Side-chain changes in a nanobody against a RelE/ParE family toxin

The surface covered by the binder had two parts: a largely hydrophobic helical patch, interrupted by a short turn, and a neighbouring loop of asparagine, tyrosine and proline. It belonged to a type II toxin-antitoxin system RelE/ParE family toxin from an unclassified Bradyrhizobium. The binder was a nanobody (VHH) of 124 residues.

Target sequence: MMVEYAASARRDLEGIAAYYRIASGAEVAKLASEHLRHVIDLIAKNPRIGRVVAGRPQVRAFVVPNYPYKLFYRERDNATEILRIYHTSRRPF

Starting nanobody sequence: QVKLEESGGGSVQTGGSLRLTCAASGRTSSIFVIGWFRQAPGKEREFVSGILWSGSTPGYADSVKGRFTISRDNAKNTVDLQMNSLKPEDTAIYYCAAASILRGLRSERDYDYWGQGTQVTVSS

Residues were numbered sequentially along each chain, without an antibody numbering scheme. Every structure and every effect on binding was computed, and none was measured.

In the starting model, the nanobody's CDR3 loop supplied most of the interface. Its Ile101 lay against target Asn66, Tyr67 and Pro68, while the backbone of Ser100, Leu102, Arg103 and Leu105 formed hydrogen bonds across the site and Arg106 rested on target Ala23. From CDR1, Phe32 met target Asn66 and Tyr67, and from CDR2, Thr57 met target Glu27 and Val28. Each new design was made from, and compared with, the best one so far, called the reference. At first this was the starting nanobody.

The Phe32Leu variant was predicted to bind the target far worse than the reference. The phenylalanine ring had lain against target Asn66 and Tyr67, and with leucine the nanobody could no longer be placed reliably on the toxin. Leucine is also hydrophobic, but it lacks the broad, flat face of a ring, which may have been what this loop required.

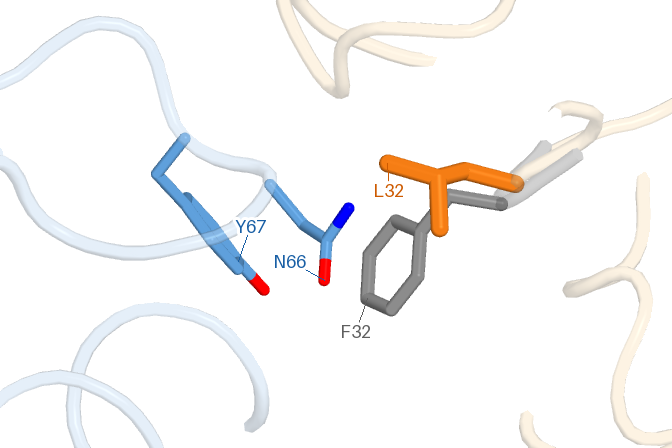
Phe32Leu beside target Asn66 and Tyr67, with the old side chain in gray, the new one in orange and target residues in blue. Here and below, any dashes link polar atoms that lie close in one sampled model; the discussion ignores those that don't recur across predictions.

Once Leu102Ile was made, the modelled interaction with the target was severely undermined. Binder Leu102 had bridged the two parts of the site, its backbone bonding to target Tyr20 and to the backbone of Asn66 while it leaned on Tyr67. The variant had no trustworthy binding mode. Isoleucine branches at the beta carbon, next to the main chain, and that shape may have fitted poorly where the backbone was so closely engaged.

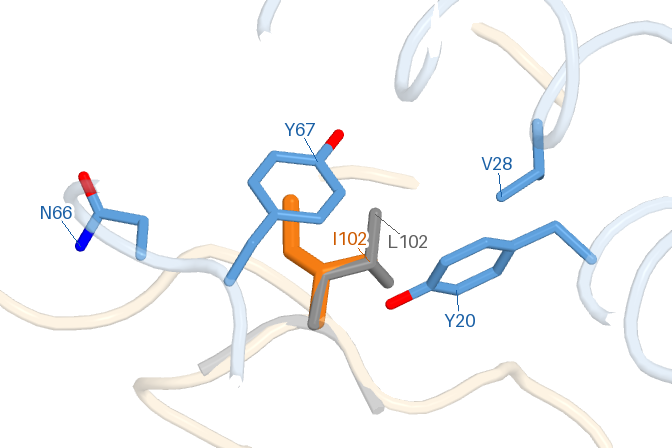
Leu102Ile among target Tyr20, Val28, Asn66 and Tyr67.

When Asp110Asn was applied to the binder, predicted binding went down sharply. This CDR3 aspartate had made no consistent contact with the toxin, yet exchanging its carboxylate for a neutral amide left the complex uncertain. The contacts did not explain the result, although a role for the charge in shaping CDR3 was conceivable.

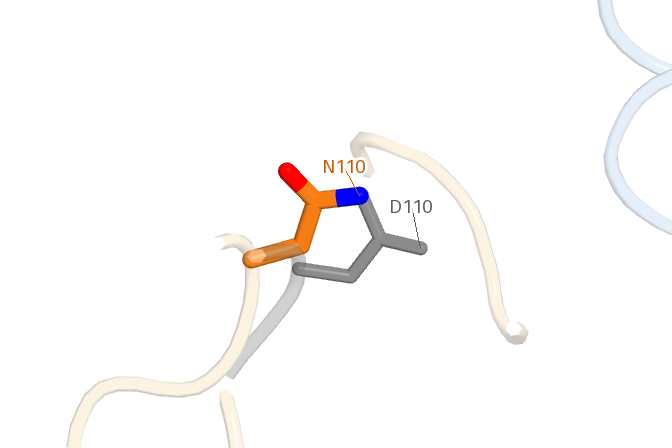
Asp110Asn laid onto the earlier design's pose, with no target residue near enough to be drawn.

Checked in silico, Arg103Ile looked like a large downgrade. Binder Arg103 had hydrogen-bonded to target Tyr19 through its backbone, a bond that isoleucine could in principle also make, but no convincing complex emerged. Replacing a long, charged side chain with a hydrophobic, beta-branched one may have altered the conformation that presented this backbone.

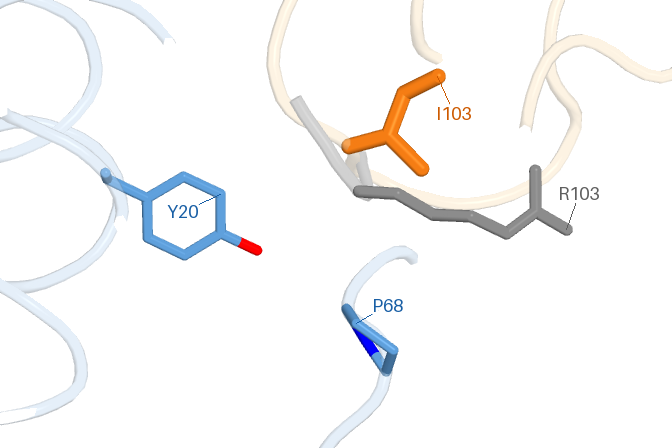
Arg103Ile superposed on the earlier design's pose, with target Tyr20 and Pro68.

The Ile101Tyr variant was expected to bind much more weakly. The binder's isoleucine had fitted against target Asn66, Tyr67 and Pro68, whereas the tyrosine design found no dependable position on the toxin. A long, rigid phenol was perhaps too much for a place that had accommodated a compact aliphatic group.

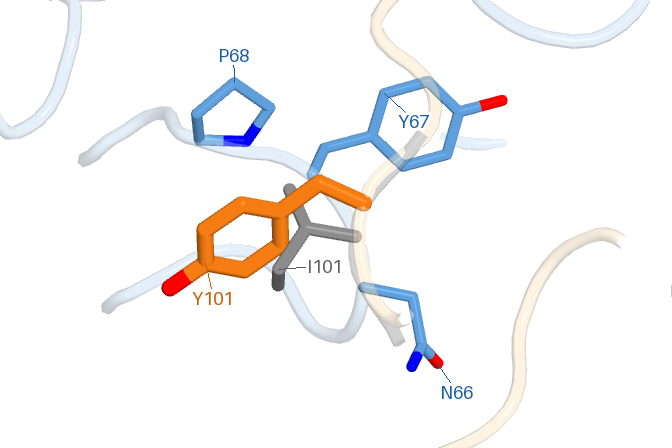
Ile101Tyr next to target Asn66, Tyr67 and Pro68.

With Ser100Thr in place, the predicted interaction was weakened. The backbone hydrogen bond from this binder position to target Asn66 survived, and binder Arg106 even gained contact with target Ser24, so the contacts gave no clear reason for the loss. Threonine's extra methyl group may have been awkward within CDR3 itself.

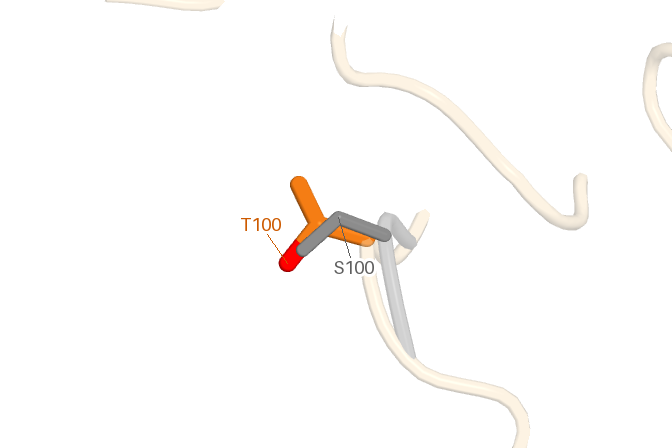
Ser100Thr, with no target residue close enough to appear.

On applying Ser100Val, computed binding fell steeply. Where serine had offered its backbone to target Asn66, valine left the nanobody without a well-defined placement. Valine shares threonine's branching and also lacks the hydroxyl, so the two designs together suggested a preference for a small, unbranched, polar residue here.

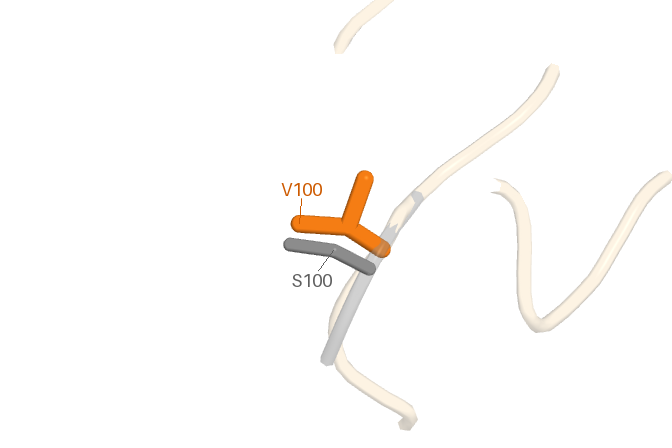
Ser100Val, with no target residue within drawing range.

In silico, Leu102Ala came out as a major step down. Leucine's contact with target Tyr67 and its backbone bonds to Tyr20 and Asn66 gave way to a model too uncertain to interpret. Alanine has the same backbone groups but only a methyl side chain, which suggested that leucine's bulk helped to seat that backbone. The starting nanobody was still the reference.

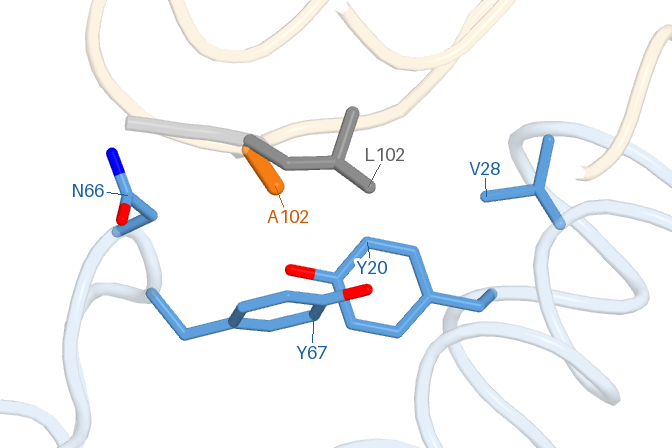
Leu102Ala with target Tyr20, Val28, Asn66 and Tyr67.

The Leu52Ile variant was predicted to bind the target far better. In CDR2, leucine had only grazed target Leu31, whereas isoleucine settled against both Val28 and Leu31. Elsewhere, binder Leu102 gained packing against target Tyr20, and binder Thr57 lost its contact with Val28. Moving the branch point, with no added mass, apparently brought nonpolar surface to where the target helix could meet it. The change was carried forward, and this design became the reference.

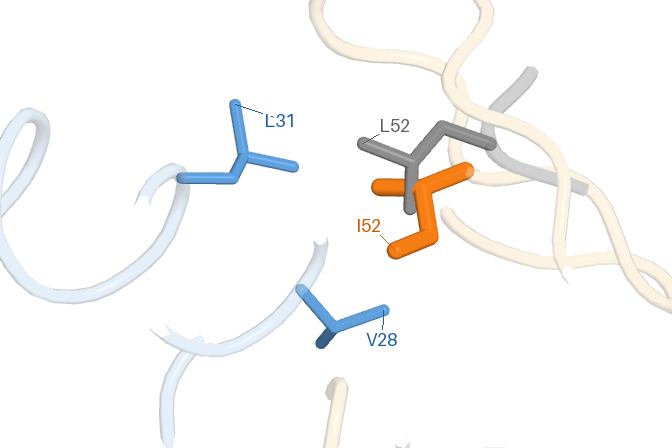
Leu52Ile beside target Val28 and Leu31.

Once Leu102Ile was made in this new reference, the modelled interaction was greatly weakened. This time the complex could be examined. Isoleucine kept the backbone bonds to target Tyr20 and Asn66 and the contact with Tyr67, but it no longer packed against Tyr20. Binder Phe32 also lost target Tyr67, and binder Ser100 lost its bond to Asn66. A small difference in shape thus seemed to disturb the neighbours as well.

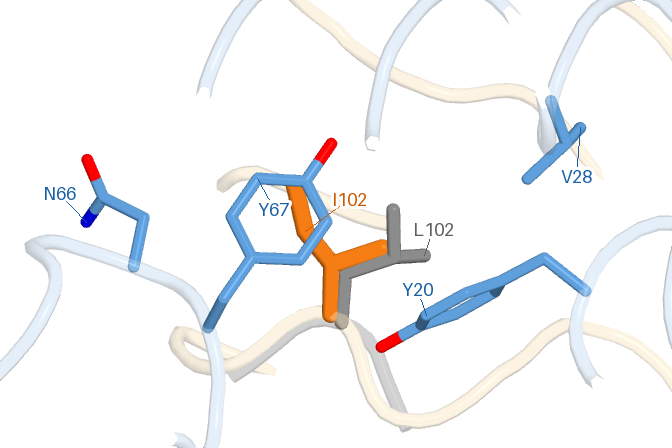
Leu102Ile in the Ile52 background, with target Tyr20, Val28, Asn66 and Tyr67.

When Leu105Phe was applied, predicted binding went down. In the reference, binder Leu105 lay against target Ser24 and bonded to it through the backbone. Phenylalanine did the same and also reached target Val28, as binder Thr57 now did again. The contacts did not account for the decline, and they showed that touching more of a target need not mean fitting it better.

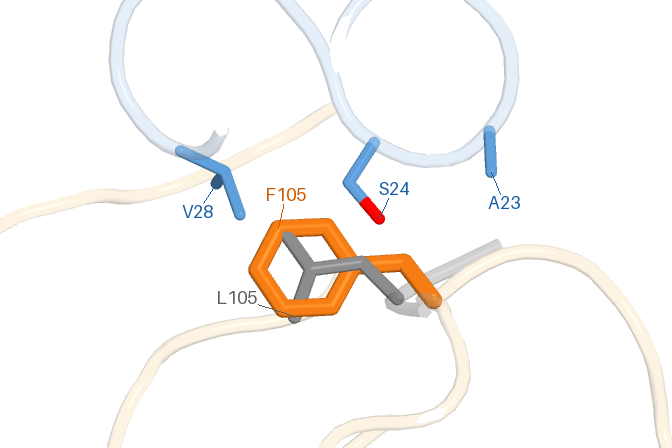
Leu105Phe near target Ala23, Ser24 and Val28.

Checked computationally, Arg106Phe looked like an upgrade. Arginine had rested only on target Ala23. Phenylalanine spread over Ile22, Ala23 and Ser24, and the backbones of both binder Phe106 and Leu105 gained hydrogen bonds to the backbone of Ala23. A flat, nonpolar ring probably suited this uncharged helix end better than a flexible cation, allowing the main chains to approach. This design, carrying Ile52 and Phe106, became the reference.

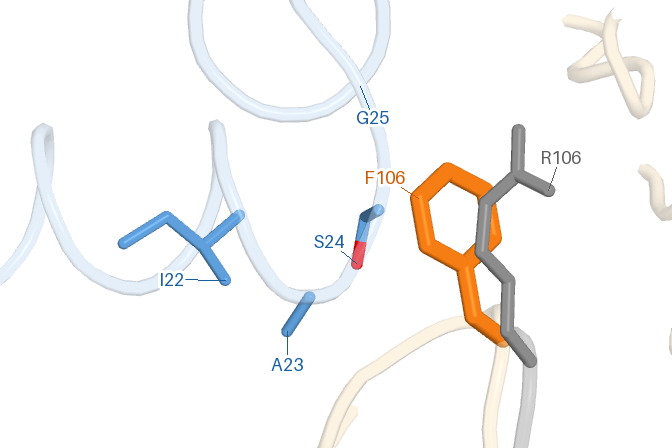
Arg106Phe with target Ile22, Ala23, Ser24 and Gly25.

The Thr57Val variant was expected to bind about as well as the reference. Binder Thr57 by now touched target Glu27, Val28 and Leu31, and valine retained Glu27 and Leu31. The two side chains have nearly the same shape, so neither the hydroxyl nor the contact with Val28 appeared to matter much. Threonine was kept.

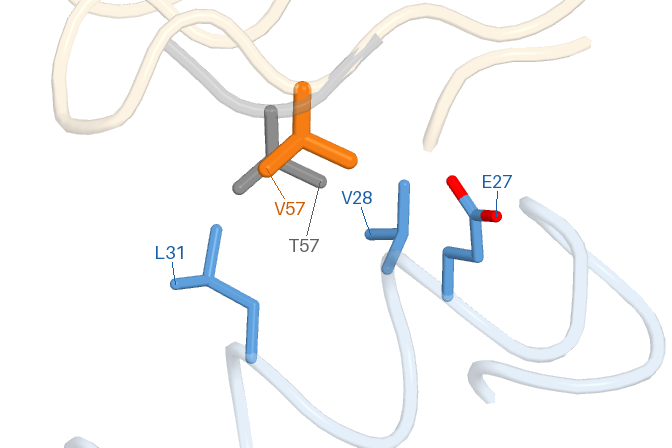
Thr57Val alongside target Glu27, Val28 and Leu31.

After Phe106Tyr was made, the predicted interaction was preserved at about the level of the reference. Tyrosine covered the same target residues, Ile22, Ala23 and Ser24, kept the main-chain bond with Ala23, and added hydrogen bonds to the backbone of Ser24 and Gly25. Polar groups must give up water to bond with each other, which may have cancelled the benefit. Phenylalanine stayed.

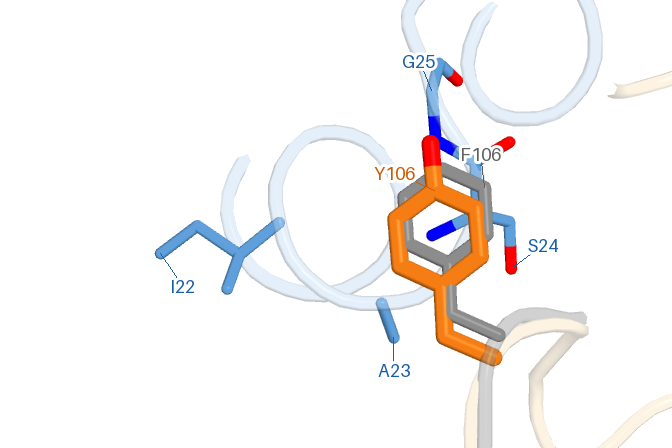
Phe106Tyr with target Ile22, Ala23, Ser24 and Gly25.

When Phe32Leu was applied to the current reference, computed binding dropped a long way. Leucine still reached target Asn66 but lost Tyr67. Binder Ile52 also parted from target Leu31, binder Ser100 lost its bond to Asn66, and binder Leu102 stopped packing against Tyr20. The ring seemed to steady the nanobody well beyond its own contacts.

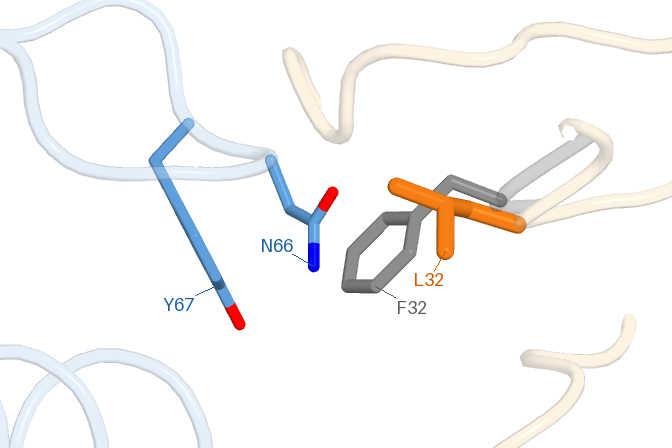
Phe32Leu in the Ile52 and Phe106 background, with target Asn66 and Tyr67.

Tested in silico, Gly104Asn looked like a severe downgrade. The binder's glycine had only brushed target Tyr19, Tyr20, Ala23 and Ser24, and asparagine stayed in faint contact with just Tyr19 and Ala23. Nearby, binder Phe106 lost its contact with Ile22 and its main-chain bond with Ala23. Glycine fits tight spaces and permits unusual backbone angles, and either property could have let CDR3 lie close to the helix.

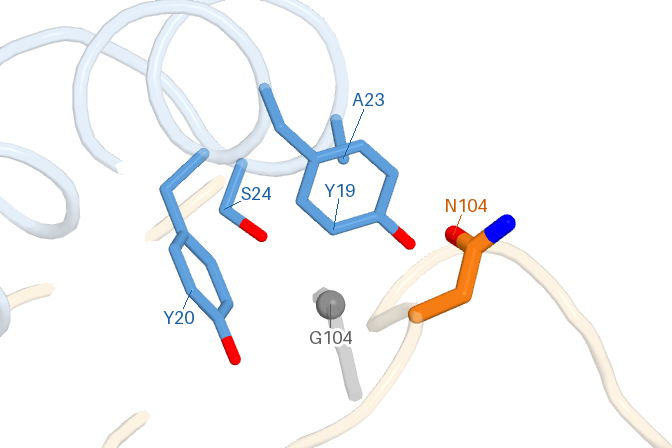
Gly104Asn among target Tyr19, Tyr20, Ala23 and Ser24.

The Ile101Phe variant was predicted to bind the target worse. Phenylalanine held on to target Asn66 and Tyr67 but lost the contact that isoleucine had made with Pro68, although binder Leu102 gained one with target Val28. Like the earlier tyrosine design, this suggested that an aromatic ring matched the contour of the target loop poorly from this position.

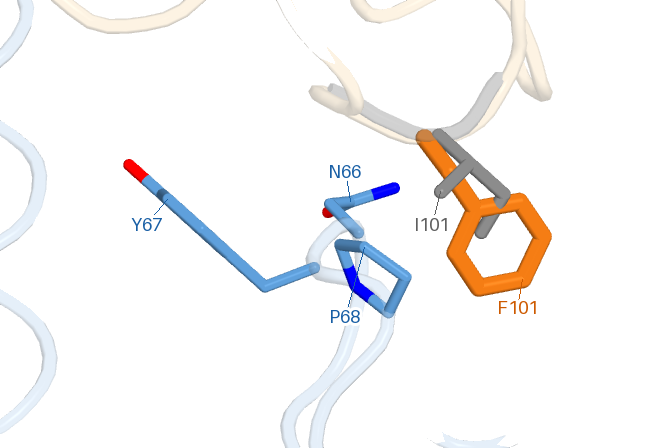
Ile101Phe beside target Asn66, Tyr67 and Pro68.

With Ile101Val made, the modelled interaction remained much as in the reference. Valine lay against target Asn66, Tyr67 and Pro68 just as isoleucine had. A compact, beta-branched side chain therefore seemed sufficient, with isoleucine's extra carbon adding little. The change was not carried forward.

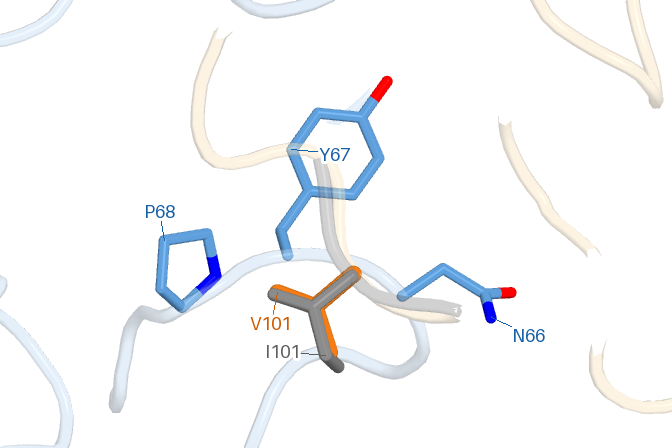
Ile101Val beside target Asn66, Tyr67 and Pro68.

When Leu102Ile was applied alongside Ile52 and Phe106, predicted binding fell sharply. The backbone bonds to target Tyr20 and Asn66 and the contact with Tyr67 persisted, but packing against Tyr20 again disappeared. Binder Phe32 lost target Tyr67, binder Ile52 lost Leu31, and binder Ser100 lost its bond to Asn66. Seen in three backgrounds, the penalty pointed to a need for leucine's particular shape.

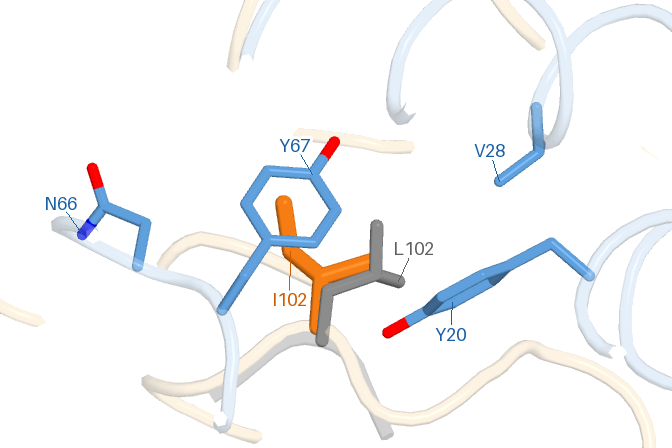
Leu102Ile in the Ile52 and Phe106 background, with target Tyr20, Val28, Asn66 and Tyr67.

The best design overall combined Leu52Ile and Arg106Phe. It was predicted to bind far better than the starting nanobody, and its interface was modelled with confidence.

Final nanobody sequence: QVKLEESGGGSVQTGGSLRLTCAASGRTSSIFVIGWFRQAPGKEREFVSGIIWSGSTPGYADSVKGRFTISRDNAKNTVDLQMNSLKPEDTAIYYCAAASILRGLFSERDYDYWGQGTQVTVSS

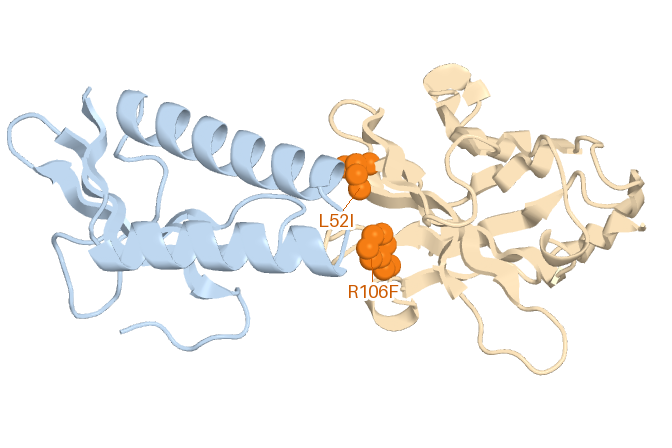
The whole final complex, with the target in pale blue, the binder in pale orange and the side chains from Leu52Ile and Arg106Phe as orange spheres.

Against this toxin, the predictions favored a CDR3 whose backbone bonded to target Tyr19, Tyr20, Ala23, Ser24 and Asn66, supported by hydrophobic side chains of specific shapes. At the target loop, the binder did best with phenylalanine at 32, a compact isoleucine or valine at 101, and leucine at 102 reaching across to Tyr20. On the helical patch, it did best with isoleucine at 52 against Val28 and Leu31, leucine at 105 by Ser24, and phenylalanine or tyrosine at 106 over Ile22 to Ser24. Binder position 57 accepted threonine or valine.

The predictions also favored keeping binder Ser100, Arg103, Gly104 and Asp110, even though these met the target through the backbone, faintly or with no steady contact. They argued against beta-branching at 100 or 102, shortening 102, removing the ring at 32 and adding rings at 101 or 105. Extra contacts and hydrogen bonds alone did not ensure better predicted binding, and even an exchange between leucine and isoleucine could move it far in either direction.